Redesigning the interface of a minibinder for a phage-related tail protein

The starting design was a 94-residue, four-helix minibinder modelled against a phage-related tail protein from Pseudomonadota, possibly a single domain of it. Every structure and binding outcome described here was computed, not measured.

Target sequence: MTPTFSPAIPLDQPIARGEQTITDLKVRKPGAGELRGLKLTDVLQLDVTALATLLPRISSPTLTTADVNAMDPADLLAVGQEVQVFFLPKAQREADFPTA

Starting design: SEEEDKEIKELAKKIIEEFKEKGYLRKAFLLYNFMQIPPYNEQFTEKELLEALISILEKMKKQIKEKGLEEELAEIIEKIDKMIAIFKKRLKEQ

The binder's second helix lay along target Leu77, Gln81, Gln84, Val85 and Leu88, and its third crossed target Pro73 and Ala74. Near the target's C-terminus, binder Arg26 and Lys27 formed salt bridges with Asp96, while side chains from all four helices surrounded Phe97. Each variant was made from the working design, the best so far, and all mutations were in the binder.

Variant 1. p.Lys27Arg changed a salt-bridge partner of target Asp96 that also touched Phe97, and p.Gln43Ser shortened a loop residue resting on target Val48. Predicted affinity was higher, and both entered the working design. The contacts stayed the same, leaving the gain unexplained, although arginine's flat, charged group may suit neighboring acidic and aromatic residues.

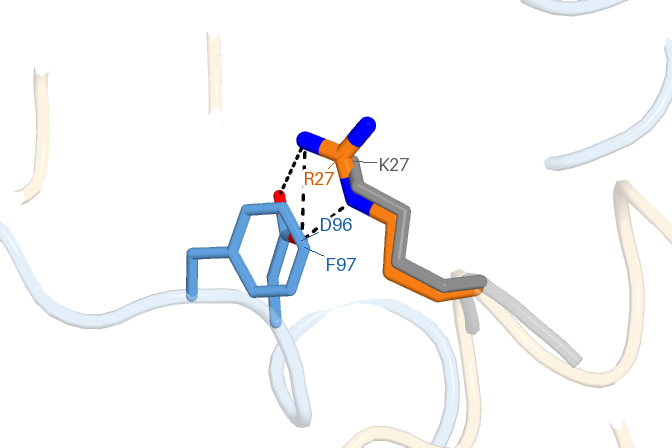
p.Lys27Arg beside target Asp96 and Phe97, with the old side chain gray, the new one orange and target residues blue. Throughout, dashed lines are the polar contacts of just the one model drawn; a bond that most other predictions lack is treated as absent in the text.

Variant 2. p.Leu25Ile, p.Phe29Leu, p.Lys59Tyr and p.Ile64Trp altered residues that met, respectively, target Ala95, Gln84 and Leu88, Asp12, and Phe97. The set was expected to hurt greatly and was dropped. No reliable binding arrangement emerged. Losing the Asp12 salt bridge or crowding Phe97 could each have contributed.

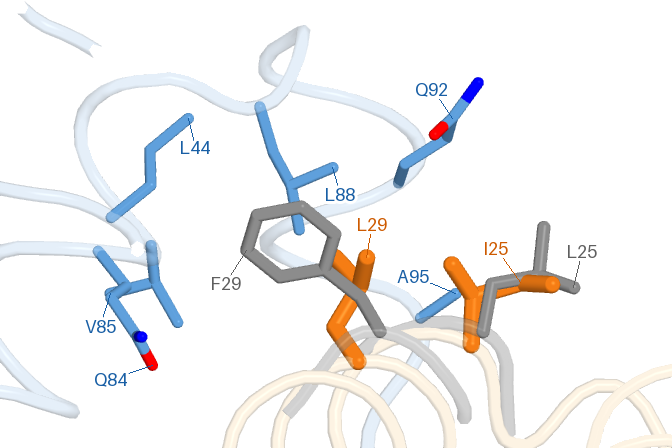
p.Phe29Leu and p.Leu25Ile laid onto the earlier pose, near target Gln84, Leu88 and Ala95.

Variant 3. p.Arg26His and p.Arg27Tyr replaced both arginines paired with target Asp96; Arg26 also reached target Glu82 and the Arg93 backbone. This variant was expected to be a far weaker binder and was discarded. Its placement was uncertain, plausibly because neither replacement offered a dependable positive charge.

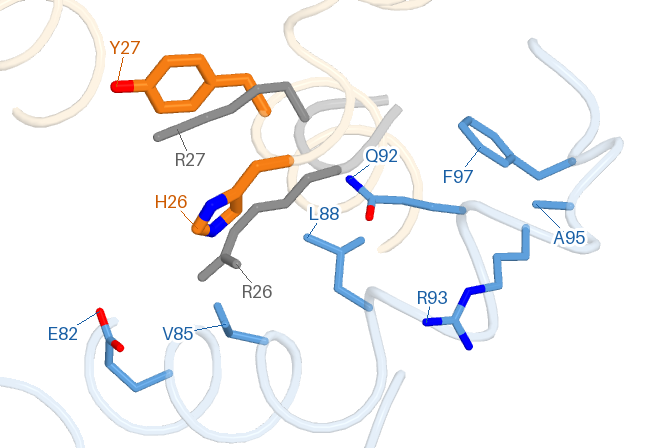
p.Arg26His and p.Arg27Tyr near target Glu82, Arg93 and Phe97.

Variant 4. p.Tyr24Arg changed a contact with target Asp96 and Phe97, and p.Gln63Leu one that grazed Phe97. Alongside came p.Phe29Val, facing target Gln84 and Leu88, and p.Leu30His, facing target Gln81 and Val85. Predicted affinity was much lower, so none was kept. The complex could not be modelled confidently; a smaller residue at 29 and a polar one at 30 may have weakened the packing between helices.

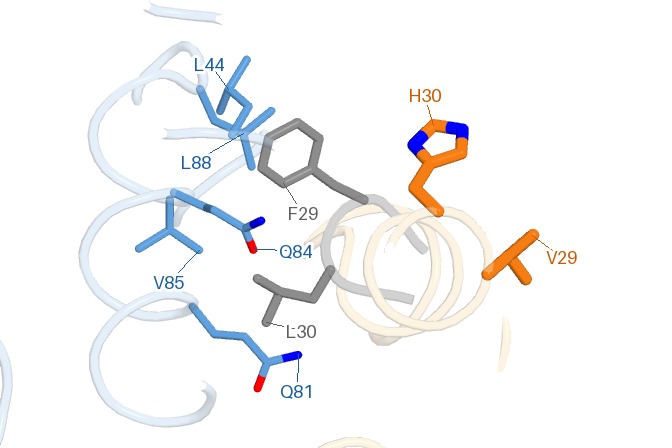
p.Leu30His and p.Phe29Val laid onto the earlier pose, near target Gln81, Gln84, Val85 and Leu88.

Variant 5. p.Tyr24Phe removed a hydroxyl beside target Asp96 and Phe97, p.Leu25Asn changed a residue hydrogen-bonded to target Ala95 through its backbone, and p.Phe29Leu altered the contact with target Gln84 and Leu88. The combination was computed to be strongly unfavorable and was rejected. No trustworthy pose resulted, perhaps because the substitutions at 25 and 29 reduced nonpolar contact.

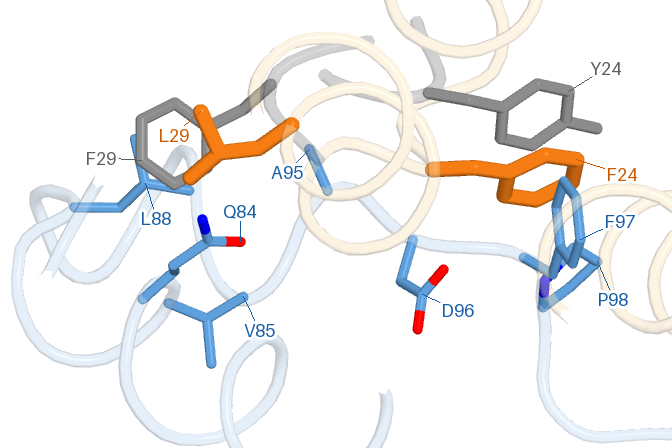
p.Phe29Leu and p.Tyr24Phe laid onto the earlier pose, near target Gln84, Leu88, Asp96 and Phe97.

Variant 6. p.Gly23Trp, p.Phe29Trp and p.Leu69Tyr enlarged residues that brushed target Ala95, lay on target Gln84 and Leu88, and touched target Phe97, respectively. They were expected to hurt badly and were left behind. The binder found no convincing position. The larger rings may not have fitted, or the loop may have needed glycine's flexibility.

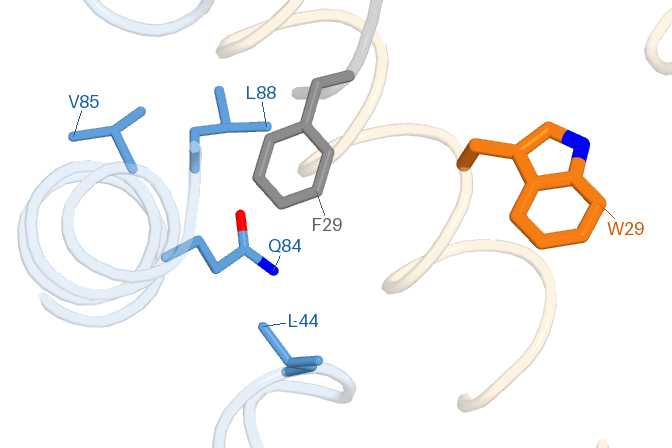
p.Phe29Trp laid onto the earlier pose, near target Gln84, Val85 and Leu88.

Variant 7. p.Arg27Ala truncated a partner of target Asp96 and Phe97, while p.Ile56Val trimmed a residue against target Ala78. Predicted affinity fell steeply, and the working design stood. Docking was uncertain. Alanine cannot form a salt bridge, a likely cost, though the valine may also have mattered.

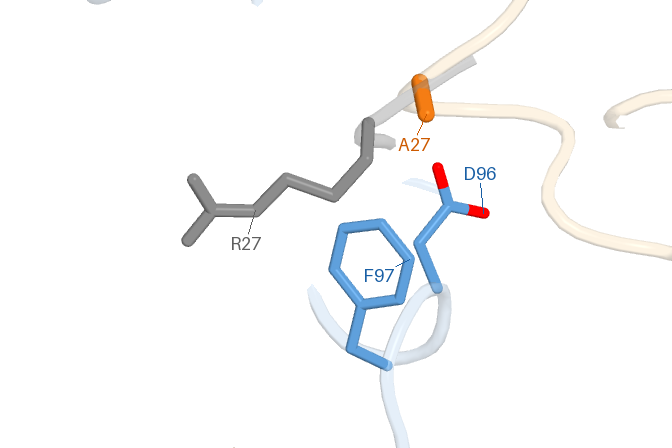
p.Arg27Ala beside target Asp96 and Phe97.

Variant 8. p.Phe34Ala removed a ring that only skimmed target Leu77 and Gln81, and p.Ile56Leu reshaped the contact with target Ala78. The pair was computed to be favorable and was carried forward. Leu56 now packed against target Leu77, Ala34 grazed Gln81, and binder Leu30 gained a backbone hydrogen bond to Gln81. Together, the changes may have let the helices settle more snugly.

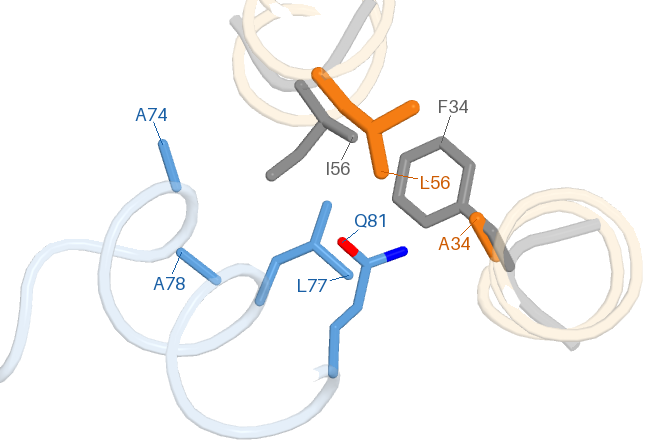
p.Ile56Leu and p.Phe34Ala near target Leu77, Ala78 and Gln81.

Variant 9. p.Phe19Ala and p.Leu73Met changed residues flanking target Phe97. A much weaker binder was predicted, and neither was retained. With no dependable pose to inspect, one possibility was that alanine left too little side chain to enclose the target's ring.

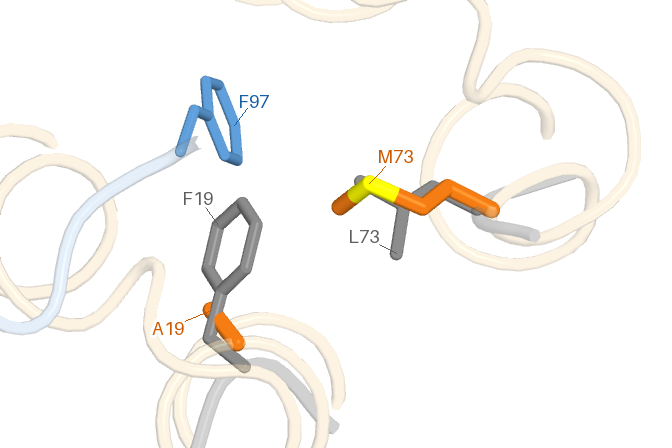
p.Leu73Met and p.Phe19Ala laid onto the earlier pose, around target Phe97.

Variant 10. p.Arg26Ala removed the side chain bridging target Glu82 and Asp96, and p.Leu69Gln put a polar group where leucine had touched target Phe97. This was expected to hurt severely and was abandoned. The binding mode was unresolved, and either lost charge pairing or a less nonpolar pocket could have been responsible.

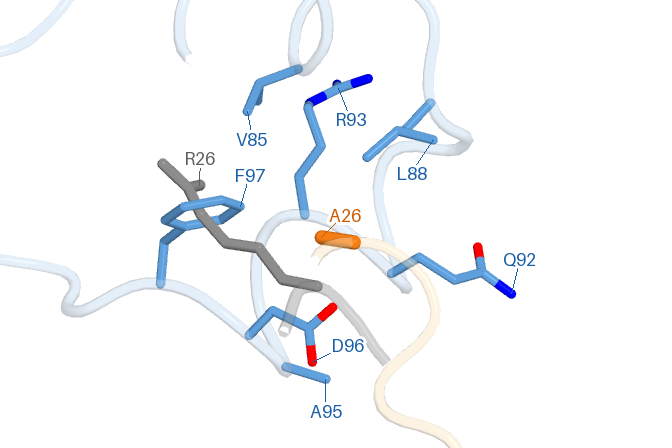
p.Arg26Ala near target Val85, Arg93 and Asp96.

Variant 11. p.Arg26Lys changed the same partner of target Glu82 and Asp96. It came with p.Phe44Trp, against target Val48, Pro73 and Leu76, and p.Glu48Ala, against Pro73. The variant was expected to be a stronger binder and became the working design. Lys26 kept the Asp96 salt bridge but lost the one to Glu82. Trp44 added packing on target Leu77 and a hydrogen bond to the target Leu46 backbone. Binder Ala48 still touched Pro73, and binder Ala52 traded target Ala74 for Leu77. The larger ring may have filled this patch better, though its effect was not isolated.

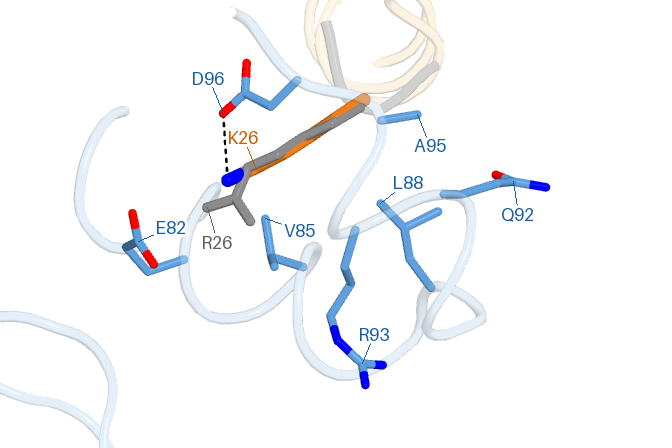
p.Arg26Lys near target Glu82, Val85, Arg93 and Asp96.

Variant 12. p.Lys26Thr shortened a residue reaching target Val85, Arg93 and Asp96, while p.Asn33Leu changed one in faint contact with target Leu44 and Gln84. Predicted affinity was far lower, and both were discarded. No firm pose was found. Like histidine and alanine before it, threonine probably lacked the reach and charge for Asp96.

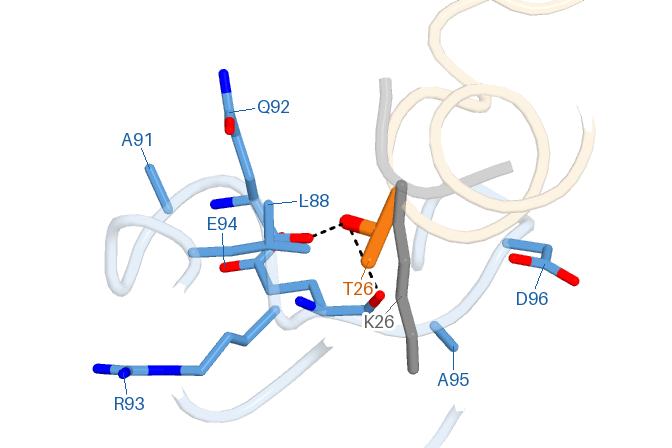
p.Lys26Thr near target Arg93, Ala95 and Asp96.

Variant 13. p.Arg27Glu reversed a charge beside target Asp96 and Phe97. It was joined by p.Asn41Gly, at the edge of target Asp47, and by p.Lys13Glu and p.Tyr32Lys, at positions without steady target contact. The set was computed to be highly unfavorable and was rejected. Glu27 still touched Phe97, but the salt bridge vanished, binder Tyr24 left Asp96, and binder Leu25 lost target Ala95. Repulsion between the acids may have loosened this stretch.

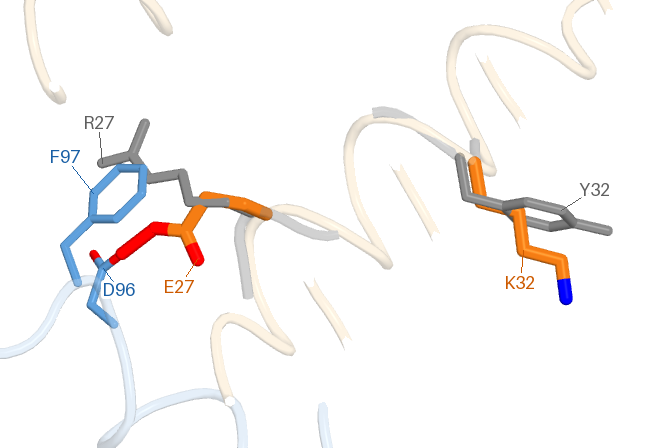
p.Arg27Glu and p.Tyr32Lys, with target Asp96 and Phe97.

Variant 14. p.Ala34Gln and p.Ala52Lys lengthened small residues, the first just reaching target Gln81 and the second lying on target Pro73 and Leu77. They were expected to hurt substantially and were not adopted. The pose was unreliable, possibly because a long, charged lysine did not fit that close nonpolar contact.

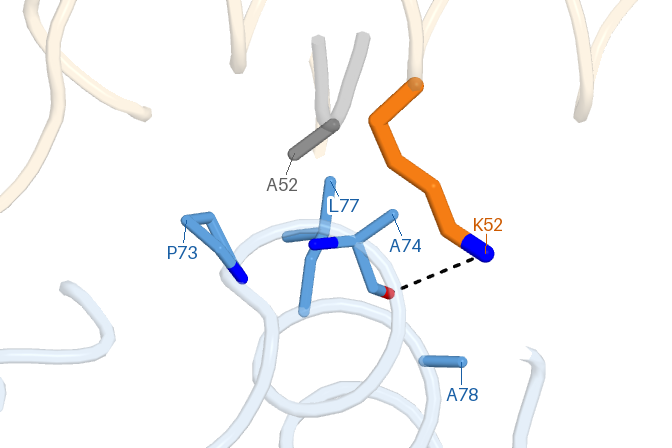
p.Ala52Lys near target Pro73, Ala74 and Leu77.

Variant 15. p.Tyr24Ser and p.Leu69Gln changed neighbors of target Phe97, p.Phe29Ile the contact with target Gln84 and Leu88, and p.Ile37Leu the contact with target Leu46. Computed affinity dropped sharply, leaving the working design in place. No credible complex formed in the prediction. Removing aromatic surface and adding polarity near Phe97 were plausible causes.

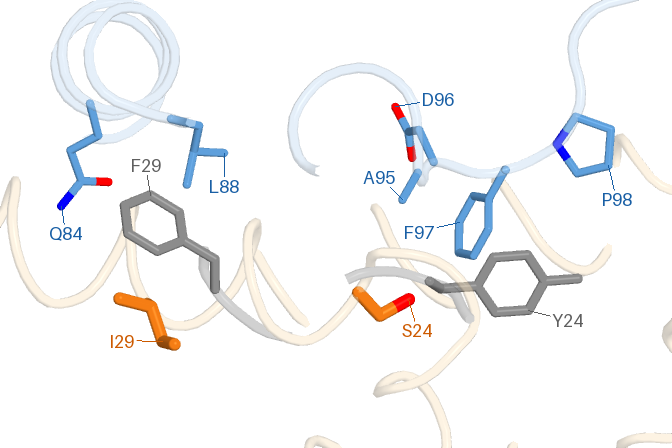
p.Phe29Ile and p.Tyr24Ser laid onto the earlier pose, near target Gln84, Leu88, Asp96 and Phe97.

Variant 16. p.Leu30Lys altered a partner of target Gln81, and p.Tyr40Pro a helical residue with no steady target contact. p.Ala52Leu and p.Leu56Ile changed residues on target Leu77. The variant was expected to be a far weaker binder and was dropped. Its orientation was uncertain. Proline may have distorted the helix, or the bulkier residue at 52 may have held the surfaces apart.

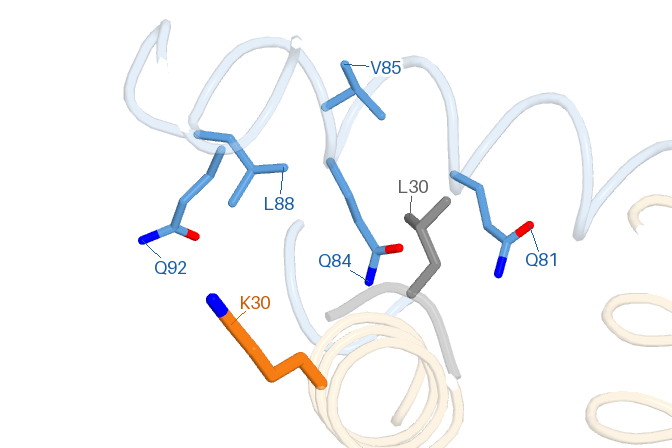
p.Leu30Lys laid onto the earlier pose, near target Gln81, Gln84 and Val85.

Variant 17. p.Arg27Lys restored the original partner of target Asp96 and Phe97. p.Ser43Leu replaced a serine that by now hydrogen-bonded to target Asp47 and the Val48 backbone. Predicted affinity was lower, and neither was kept. Lys27 preserved the contacts, while Leu43 touched Val48 without the hydrogen bonds. Leucine's bulk, the return to lysine, or both might explain the decline.

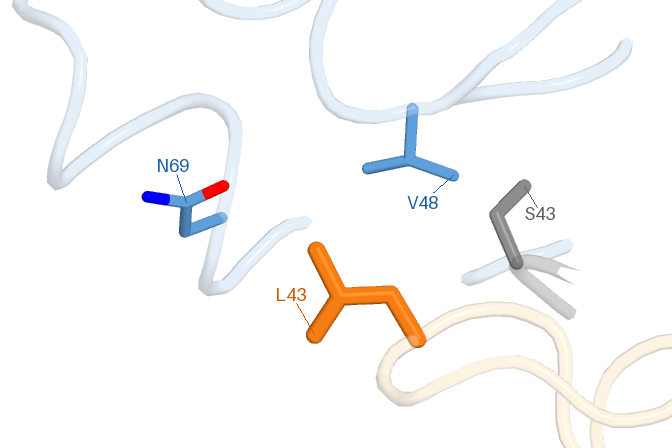
p.Ser43Leu near target Val48 and Asn69, with the old binder laid onto the new pose.

Variant 18. p.Ser43Gly removed that same hydrogen-bonding side chain, and p.Leu69Met changed a contact with target Phe97. Predicted affinity was essentially unchanged, so the working design stayed. Gly43 hardly reached target Val48, whereas Met69 touched both Phe97 and target Pro98. Either the serine's bonds mattered little or the added packing offset their loss.

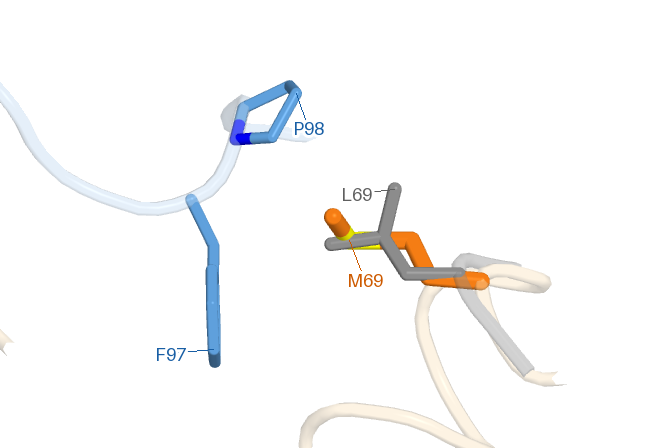
p.Leu69Met beside target Phe97 and Pro98.

Variant 19. p.Phe19Leu changed a neighbor of target Phe97, and p.Asn33Ser a residue skimming target Leu44 and Gln84. p.Pro39Met and p.Phe87Thr fell at positions lacking steady target contact. The set was expected to help and was adopted. Leu19 still packed on Phe97, Ser33 hydrogen-bonded to Gln84, and binder Tyr40 and Met60 gained contacts with target Gln45 and Phe97, respectively. The new bond or a helix relieved of proline may have contributed; the positions changed at 39 and 87 still made no steady contact.

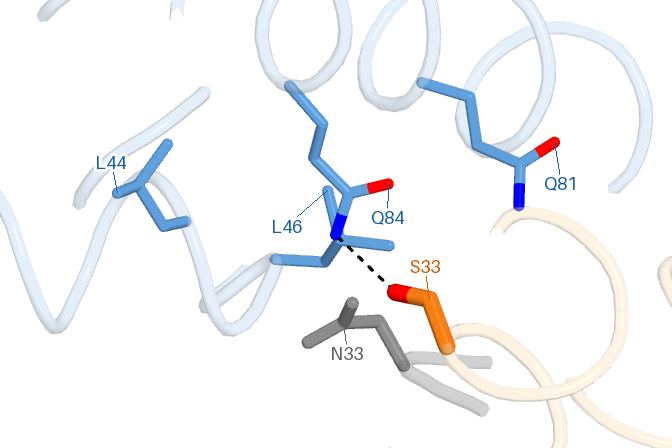
p.Asn33Ser near target Leu44, Leu46, Gln81 and Gln84.

Variant 19 was the best design overall, accumulating the mutations of variants 1, 8, 11 and 19. Its interface was modelled confidently, and its predicted affinity was far higher than that of the starting design.

Final design: SEEEDKEIKELAKKIIEELKEKGYLKRAFLLYSAMQIPMYNESWTEKALLEALISLLEKMKKQIKEKGLEEELAEIIEKIDKMIAITKKRLKEQ

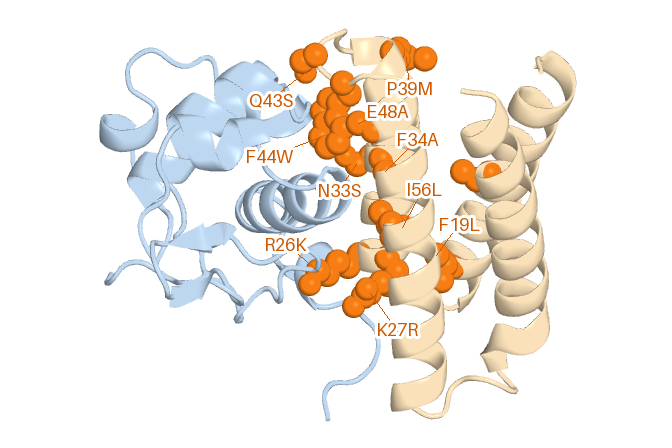
The final complex, with the target pale blue, the binder pale orange and side chains that differ from the start as orange spheres.

Because mutations always came in groups, the preferences at individual positions remained inferences. The predictions favored long, positive side chains at binder positions 26 and 27, facing target Asp96, with lysine and arginine in the best design. Around target Phe97 they favored a largely nonpolar pocket of binder Leu19, Tyr24, Met60, Ile64, Leu69 and Leu73. Along the target's helices they favored binder Phe29 against Gln84 and Leu88, Leu30 against Gln81, and a small hydrogen-bonding Ser33 beside Gln84. The patch around target Pro73 and Leu77 appeared to suit binder Trp44 and Leu56, with alanines at 34, 48 and 52.

The predictions argued against uncharged or acidic residues opposite Asp96, and against shrinking the Phe97 pocket's walls to alanine or making them polar. They also disfavored enlarging binder Ala52 or replacing binder Phe29, since every variant that did either was computed to bind far more weakly.